The target is a DUF493 domain-containing protein from Chlorobiales.

Target sequence: MKDISFDRLQARLDEEKYPSPFVFKFIAPLERVNDVIKIFNPSPVTTKSSRNGNYISVTAELEMHSSSEIISIYRAASAIDGVILL

Starting nanobody, numbered sequentially along its chain: QVQLVESGGGLVQAGGSLRLSCAASGRTFDILTMAWFRQAPGKEREFVAAVDIVGNILYADSVKGRFTISRDNAKNTVFLQMNSLKPEDTAVYYCAASTNFVTSPEFFSPDYWGQGTQVTVSS

The two are predicted to dock like this:
């Protein structure tokens, strides 16, 4: 199920040239934001709170060298409860 | 390019239900996070619900328990089932979509927007 969705994403990402800058943006509940930040350690992230403070966006720009590298990050983020992949 | 077309809006009595549909065209529907936003007269556009590419869902607090977002990738369609409607739900409802290929630091800054469908809830 998740693997099927990532296969189509990977096929689309295989059309791009590498290395390439890629921007990750994930939305996390406050209690999960540190788990999302850990995915990117030691790379810096930018965080912003929603208007009500219940959700945090985590944005990271990284140089990606392959579609597989991008997919591994998406796979890790998708495993965290309540996280939305943007 | 993705084109989004909403339907299913209309006039409904308070306590009633409506189901909004958003038909997407383009080759990338299944890799888009899909969302609904709404805008009441004189107010800023506000987030309602989102569903990501693996089926994770987020709702605004004001609609939790009343609204349900879903997607059907075979039909390139996202839905918003709206139950227990209240007059404060009156707004133009927009379908929106986002990809991670665009470098934007804005919170909930979807790449694609529909034209909107009016929902009016009478007391």
């Amino acid at each position: 199920m998740k693997d099927i969705s990532f296969d189509r994403l990977q096929a689309r990402l295989d059309e791009e040239k590498y290395p390439s800058p890629f921007v990750f943006k994930f939305i996390a509940p406050l209690e999960r934001v540190n788990d999302v930040i850990k995915i990117f350690n030691p790379s810096p992230v930018t965080t912003k709170s929603s208007r009500n403070g219940n959700y945090i966006s985590v944005t990271a720009e990284l140089e990606m060298h392959s579609s597989s590298e991008i997919i591994s990050i998406y796979r890790a983020a998708s495993a965290i409860d309540g996280v939305i992949l943007l | 390019q993705v084109q989004l077309v909403e339907s299913g809006g209309g006039l409904v009595q308070a306590g009633g239900s409506l189901r909004l549909s958003c038909a997407a065209s383009g080759r990338t529907f299944d890799i888009l996070t899909m969302a609904w936003f709404r805008q009441a007269p004189g107010k800023e556009r506000e987030f309602v619900a989102a569903v990501d590419i693996v089926g994770n869902i987020l709702y605004a607090d004001s609609v939790k328990g009343r609204f349900t977002i879903s997607r059907d990738n075979a039909k390139n369609t996202v839905f918003l089932q709206m139950n227990s409607l209240k007059p404060e739900d009156t707004a133009v409802y927009y379908c929106a979509a986002s990809t991670n290929f665009v470098t934007s630091p804005e919170f909930f800054s979807p790449d694609y927007w529909g034209q909107g469908t009016q929902v009016t809830v009478s007391s």

All structures here are predictions, and every statement about binding rests on their computed interfaces rather than on measurement.

## Variant 1: D30W and F101L

With D30W in CDR1 and F101L in CDR3, predicted binding is weaker. In the parent, D30 forms a salt bridge with target R8, and F101 lies against target R12, L13 and F22. The variant cannot be placed reliably, so its contacts are unknown. Losing either the charge or the aromatic ring could be responsible, and the starting design remains the parent.

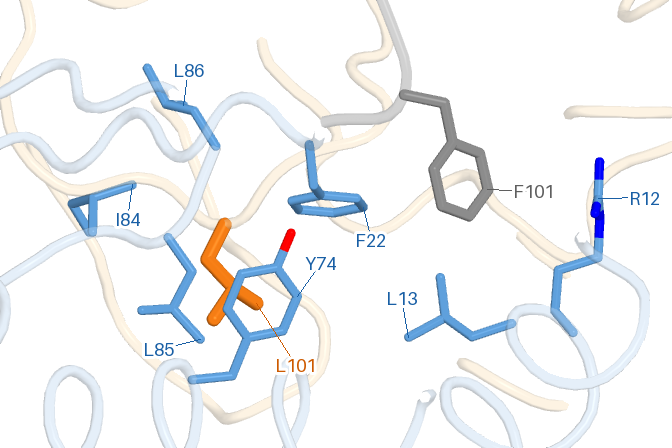
F101L is laid onto the parent's pose near R12, L13 and F22, with the old side chain gray, the new one orange and target residues blue. Only one of the repeated predictions is pictured each time, with dashes for its possible hydrogen bonds; the text goes by what most predictions agree on, which may be fewer bonds.

## Variant 2: N56F

N56F, in CDR2, is expected to hurt binding badly. The parent's asparagine hydrogen-bonds to the backbone of target V83, while the variant has no dependable pose. Phenylalanine is bulkier and cannot make that bond, which suggests the site suits a small polar group. The mutation is dropped.

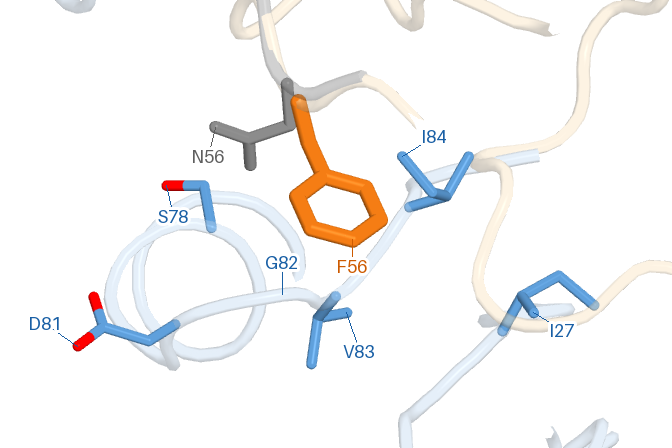
N56F is laid onto the parent's pose near target S78, V83 and I84.

## Variant 3: N100A

The CDR3 mutation N100A makes predicted binding much stronger. Asparagine hydrogen-bonds to target Y74, whereas alanine only grazes L9, F22, V23 and Y74. These neighbors are largely hydrophobic, so burying a polar amide may cost more than its hydrogen bond repays.

CDR1 also adjusts: F29 meets target R8 and R12, L32 reaches Y74, and the D30 salt bridge and I31's contact with L9 disappear. This variant becomes the parent.

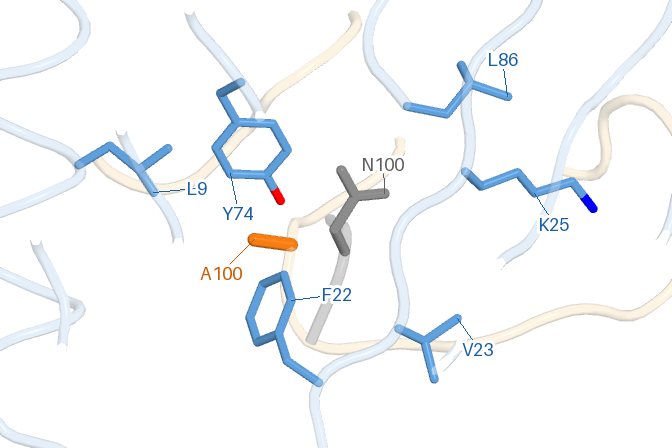
N100A is shown among target L9, F22, V23 and Y74.

## Variant 4: T103R and F108W

Combining T103R and F108W in CDR3 outperforms the parent in silico. T103 only brushes target V23, but arginine lies along V23 and K25 and hydrogen-bonds to the backbones of V23 and L86. W108 keeps the phenylalanine's contacts with target I27 and L86. In CDR1, D30 regains its salt bridge to R8 as F29 lets go.

Arginine's reach is a plausible source of the gain, though the larger ring may contribute too. Both mutations are carried forward.

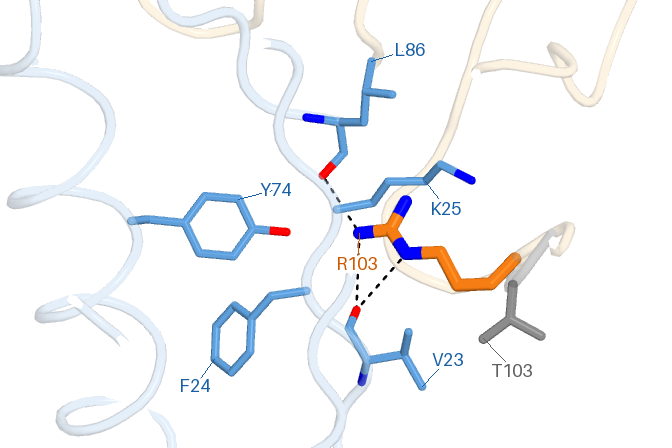
T103R is shown beside target V23, K25 and L86.

## Variant 5: D52T and S98R

Predicted binding is much weaker with D52T in CDR2 and S98R in CDR3. Threonine preserves the aspartate's hydrogen bond to the backbone of target L85, but rests against L86 instead of L85. S98 lightly touches L86, whereas arginine finds no lasting partner. The whole binder sits differently, making it hard to blame either mutation. Neither is kept.

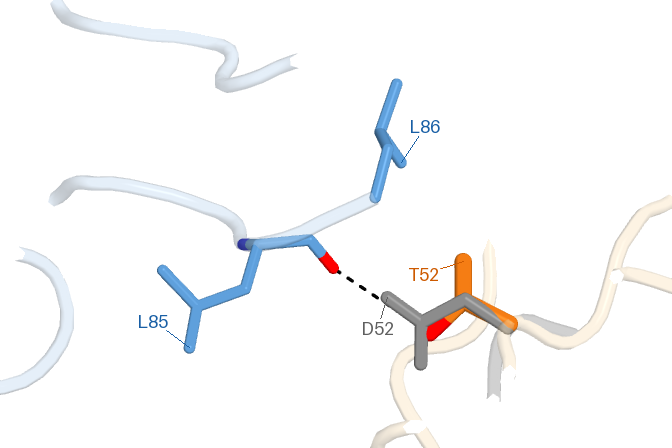
D52T is shown near target L85 and L86, with the old binder laid onto the new pose.

## Variant 6: T33Y and N56S

The pairing of T33Y in CDR1 with N56S in CDR2 underperforms in silico. Tyrosine still contacts target L86 but loses the threonine's hydrogen bond to the L85 backbone. Serine retains the bond to target V83, and binder D30 switches from R8 to R12. The missing bond at position 33 is a likely cost, although it is not tested alone here. The parent stays.

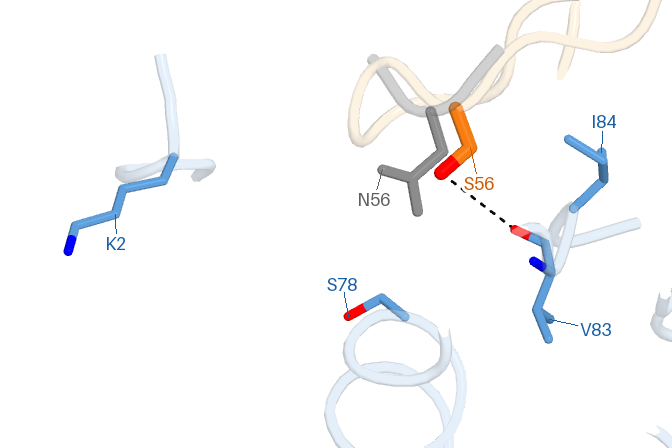
N56S is shown near target S78, V83 and I84.

## Variant 7: F101Y and F107R

Together, the CDR3 mutations F101Y and F107R are expected to hurt greatly. The parent's F107 spreads over target I27, K48 to S50 and Y55 to S57, and its backbone hydrogen-bonds to K25 and S57. Arginine manages only a glancing contact with K25. Y101, meanwhile, rests on target F22 rather than R12 and L13.

Replacing a well-seated ring with a positive charge near target lysines probably explains much of the loss. The pair is discarded.

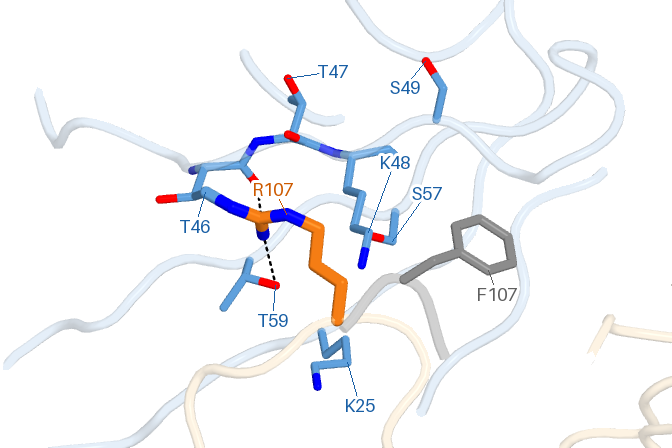
F107R is shown near target K25, K48, S49 and S57.

## Variant 8: S98A and F101W

With S98A and F101W in CDR3, predicted binding falls sharply. Alanine gives up the serine's faint contact with target L86, while tryptophan keeps R12 and L13 and adds F22. Elsewhere, binder V54 leaves target K2, and F107 loses its backbone bond to S57. The larger ring may displace its neighbors, but the local contacts do not explain so large a drop. The parent is unchanged.

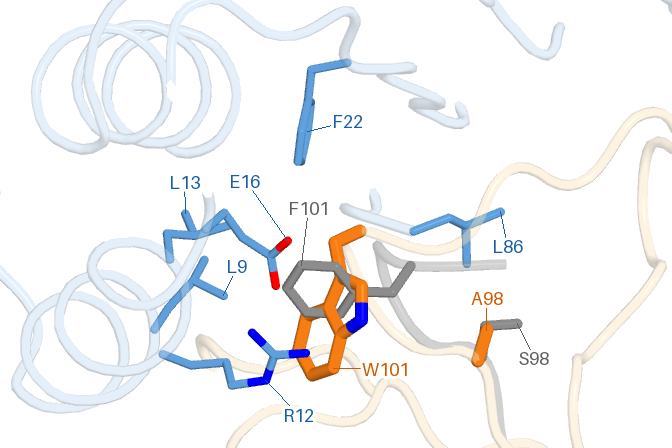
F101W and S98A are shown with target R12, L13, F22 and L86.

## Variant 9: T33I

On its own, the CDR1 mutation T33I leaves predicted binding far weaker. Threonine contacts target L86 and hydrogen-bonds to the L85 backbone, whereas the isoleucine variant yields no trustworthy pose. Isoleucine is similarly branched but larger and has no hydroxyl. Together with T33Y, this suggests a need for a compact hydrogen-bonding side chain, and T33 stays.

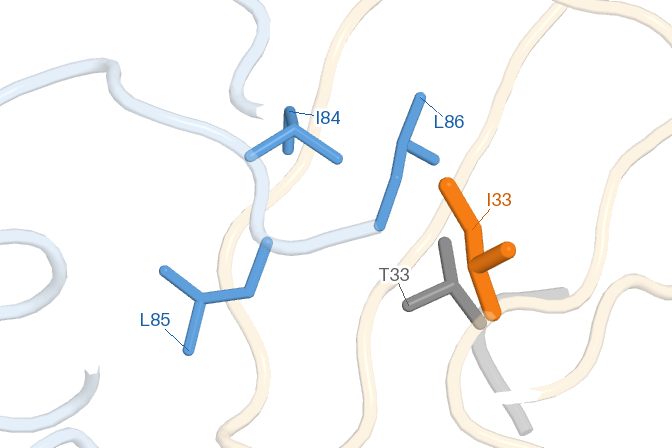
T33I is shown beside target I84, L85 and L86.

## Variant 10: P105R and F107L

Introducing P105R and F107L into CDR3 underperforms by a wide margin in silico. Position 105 only skims target K25 as either proline or arginine. Leucine loses the close packing and backbone bonds of F107, and neighboring W108 comes away from target L86. Hydrophobicity alone may be insufficient where a flat ring fits, though added charge near K25 could also hurt. Neither mutation goes forward.

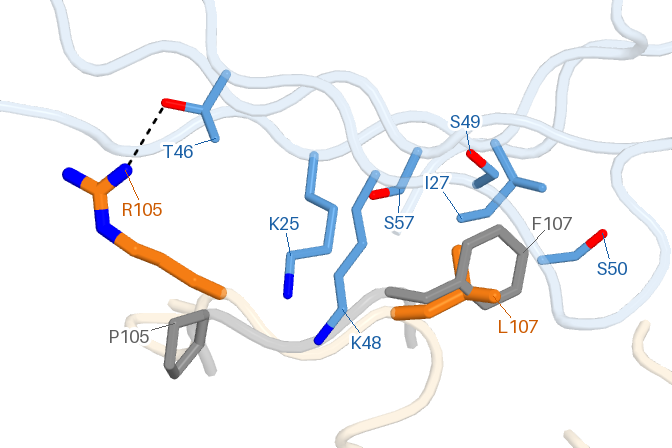
F107L and P105R are shown with target K25, I27, K48 and S57.

## Variant 11: D52F and V54W

The CDR2 mutations D52F and V54W are expected to be very damaging. In the parent, D52 hydrogen-bonds to the backbone of target L85, and V54 nestles against K2, F6 and L85. The variant's placement is too uncertain to read. Large rings may crowd this site, and phenylalanine cannot supply the side-chain hydrogen bond. Both are set aside.

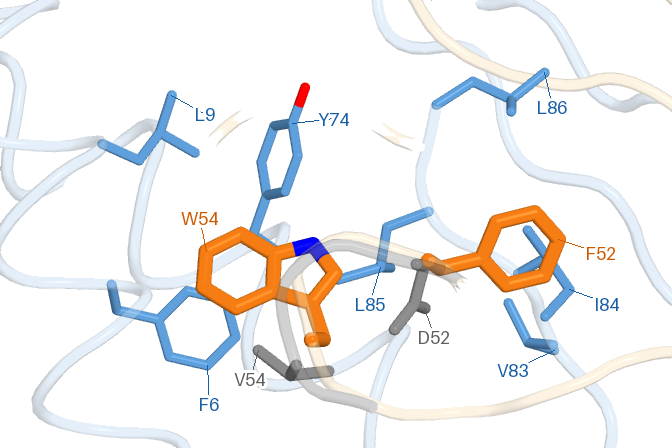
V54W and D52F are laid onto the parent's pose near target F6, I84 and L85.

## Variant 12: D52T and V54G

With D52T and V54G in CDR2, predicted binding is far weaker, and no reliable pose emerges. Glycine removes the side chain that meets target K2, F6 and L85, and makes the loop more flexible. Threonine can bond to L85, as variant 5 shows, but both variants containing it fare poorly, so it may share the blame. D52 and V54 remain.

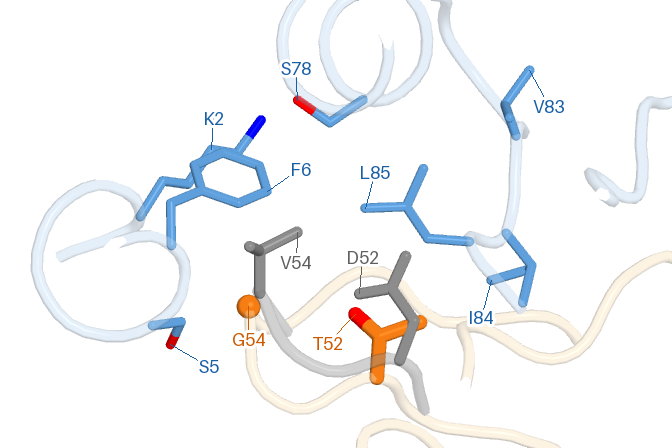
V54G and D52T are laid onto the parent's pose near target K2, F6 and L85.

## Variant 13: A100L and P105S

Predicted binding is stronger with A100L and P105S in CDR3. The parent's alanine touches target F22, while leucine extends to L9, R12 and Y74. Serine, like proline, only grazes target K25 and K48. In CDR1, D30 moves from target R8 to R12, which F29 also contacts.

Better filling of the hydrophobic site would fit the earlier gain from removing N100, although a change in loop flexibility from P105S may matter. This variant is the new parent.

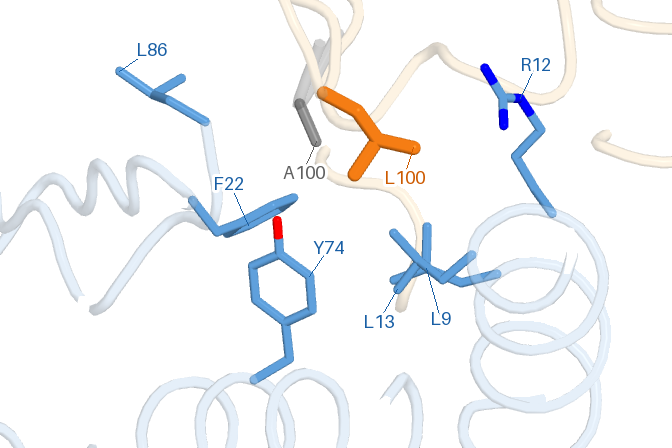
A100L is shown among target L9, R12, F22 and Y74.

## Variant 14: D30V and I57H

D30V in CDR1 and I57H in CDR2 are together expected to hurt. Valine still touches target R12 but cannot form the aspartate's salt bridge. Position 57 stays at the fringe of target I84. Binder F29 also leaves R12, and framework E44 loses its salt bridge to target R51. The lost charge pairs offer a plausible explanation, and the parent is retained.

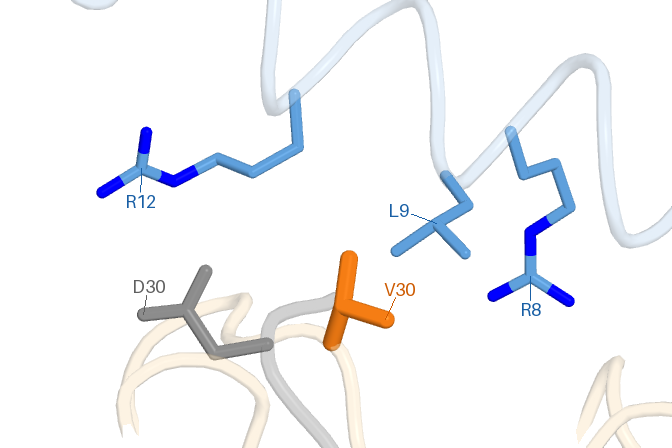
D30V is shown near target R8, L9 and R12.

## Variant 15: S98R

Alone, the CDR3 mutation S98R makes predicted binding much weaker. Arginine keeps the serine's contact with target L86 and even adds a hydrogen bond to its backbone. However, binder L32 loses target L9 while gaining L85, D30 packs less against R12, and F107 loses its bond to S57. The long side chain seems to disturb surrounding contacts, so S98 stays.

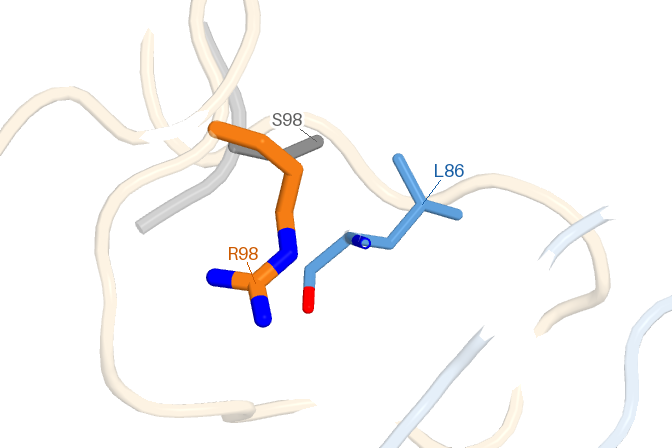
S98R is shown beside target L86.

## Variant 16: I53L and S98R

Pairing I53L in CDR2 with S98R in CDR3 strongly underperforms the parent in silico. Leucine preserves the isoleucine's packing and backbone bond with target S5, and adds L9. R98 still touches target L86 but now lies near the like-charged K25, and binder L32 loses L9 and Y74. Since S98R alone is very costly, this says little about I53L. Neither is adopted.

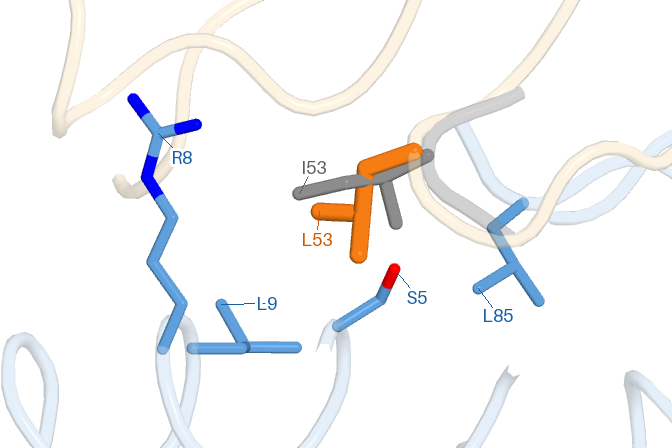
I53L is shown near target S5, R8 and L9.

## Variant 17: L32N

The CDR1 mutation L32N weakens predicted binding. Leucine sits against target L9, Y74 and L86, whereas asparagine holds no consistent contact. Binder D30 returns from R12 to R8, and F29 leaves R12. As at position 100, a polar amide appears poorly suited to this hydrophobic patch, and L32 is kept.

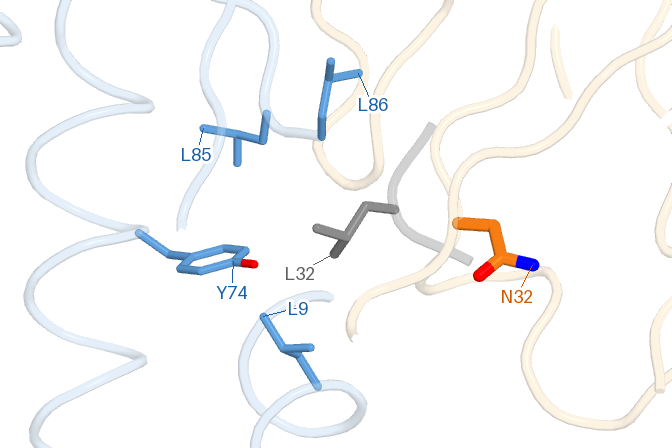
L32N is shown among target L9, Y74, L85 and L86.

## What the predictions favor

The best design overall is variant 13, carrying N100L, T103R, P105S and F108W relative to the start. Its interface is confidently modelled, and its predicted binding is much stronger than the starting nanobody's.

Final sequence: QVQLVESGGGLVQAGGSLRLSCAASGRTFDILTMAWFRQAPGKEREFVAAVDIVGNILYADSVKGRFTISRDNAKNTVFLQMNSLKPEDTAVYYCAASTLFVRSSEFWSPDYWGQGTQVTVSS

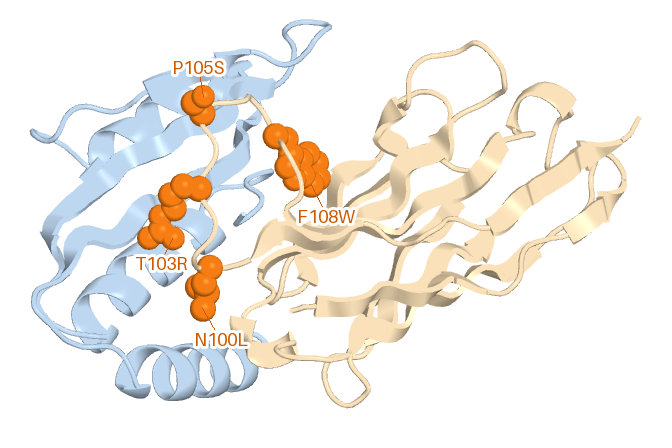
The whole final complex is shown with the target pale blue, the binder pale orange and side chains that differ from the start as orange spheres.

The predictions favor nonpolar side chains at binder positions 32 and 100, against the target patch around L9 and Y74. They favor keeping phenylalanine at 101, by target R12, L13 and F22, and at 107, across I27, K48 to S50 and Y55 to S57, although replacements there were only tested in pairs. R103 near target V23 and W108 on L86 are favored as a combination.

Compact polar residues suit the target's exposed backbone: binder T33 and D52 at L85, and N56 at V83. Binder V54 supplies modest hydrophobic bulk against F6, while an acidic residue at 30 can pair with R8 or R12.

The clearest things to avoid are arginine at 98, asparagine at 32 or 100, and larger hydrophobic replacements at 33 or 56. An added hydrogen bond is not enough if the surrounding packing suffers.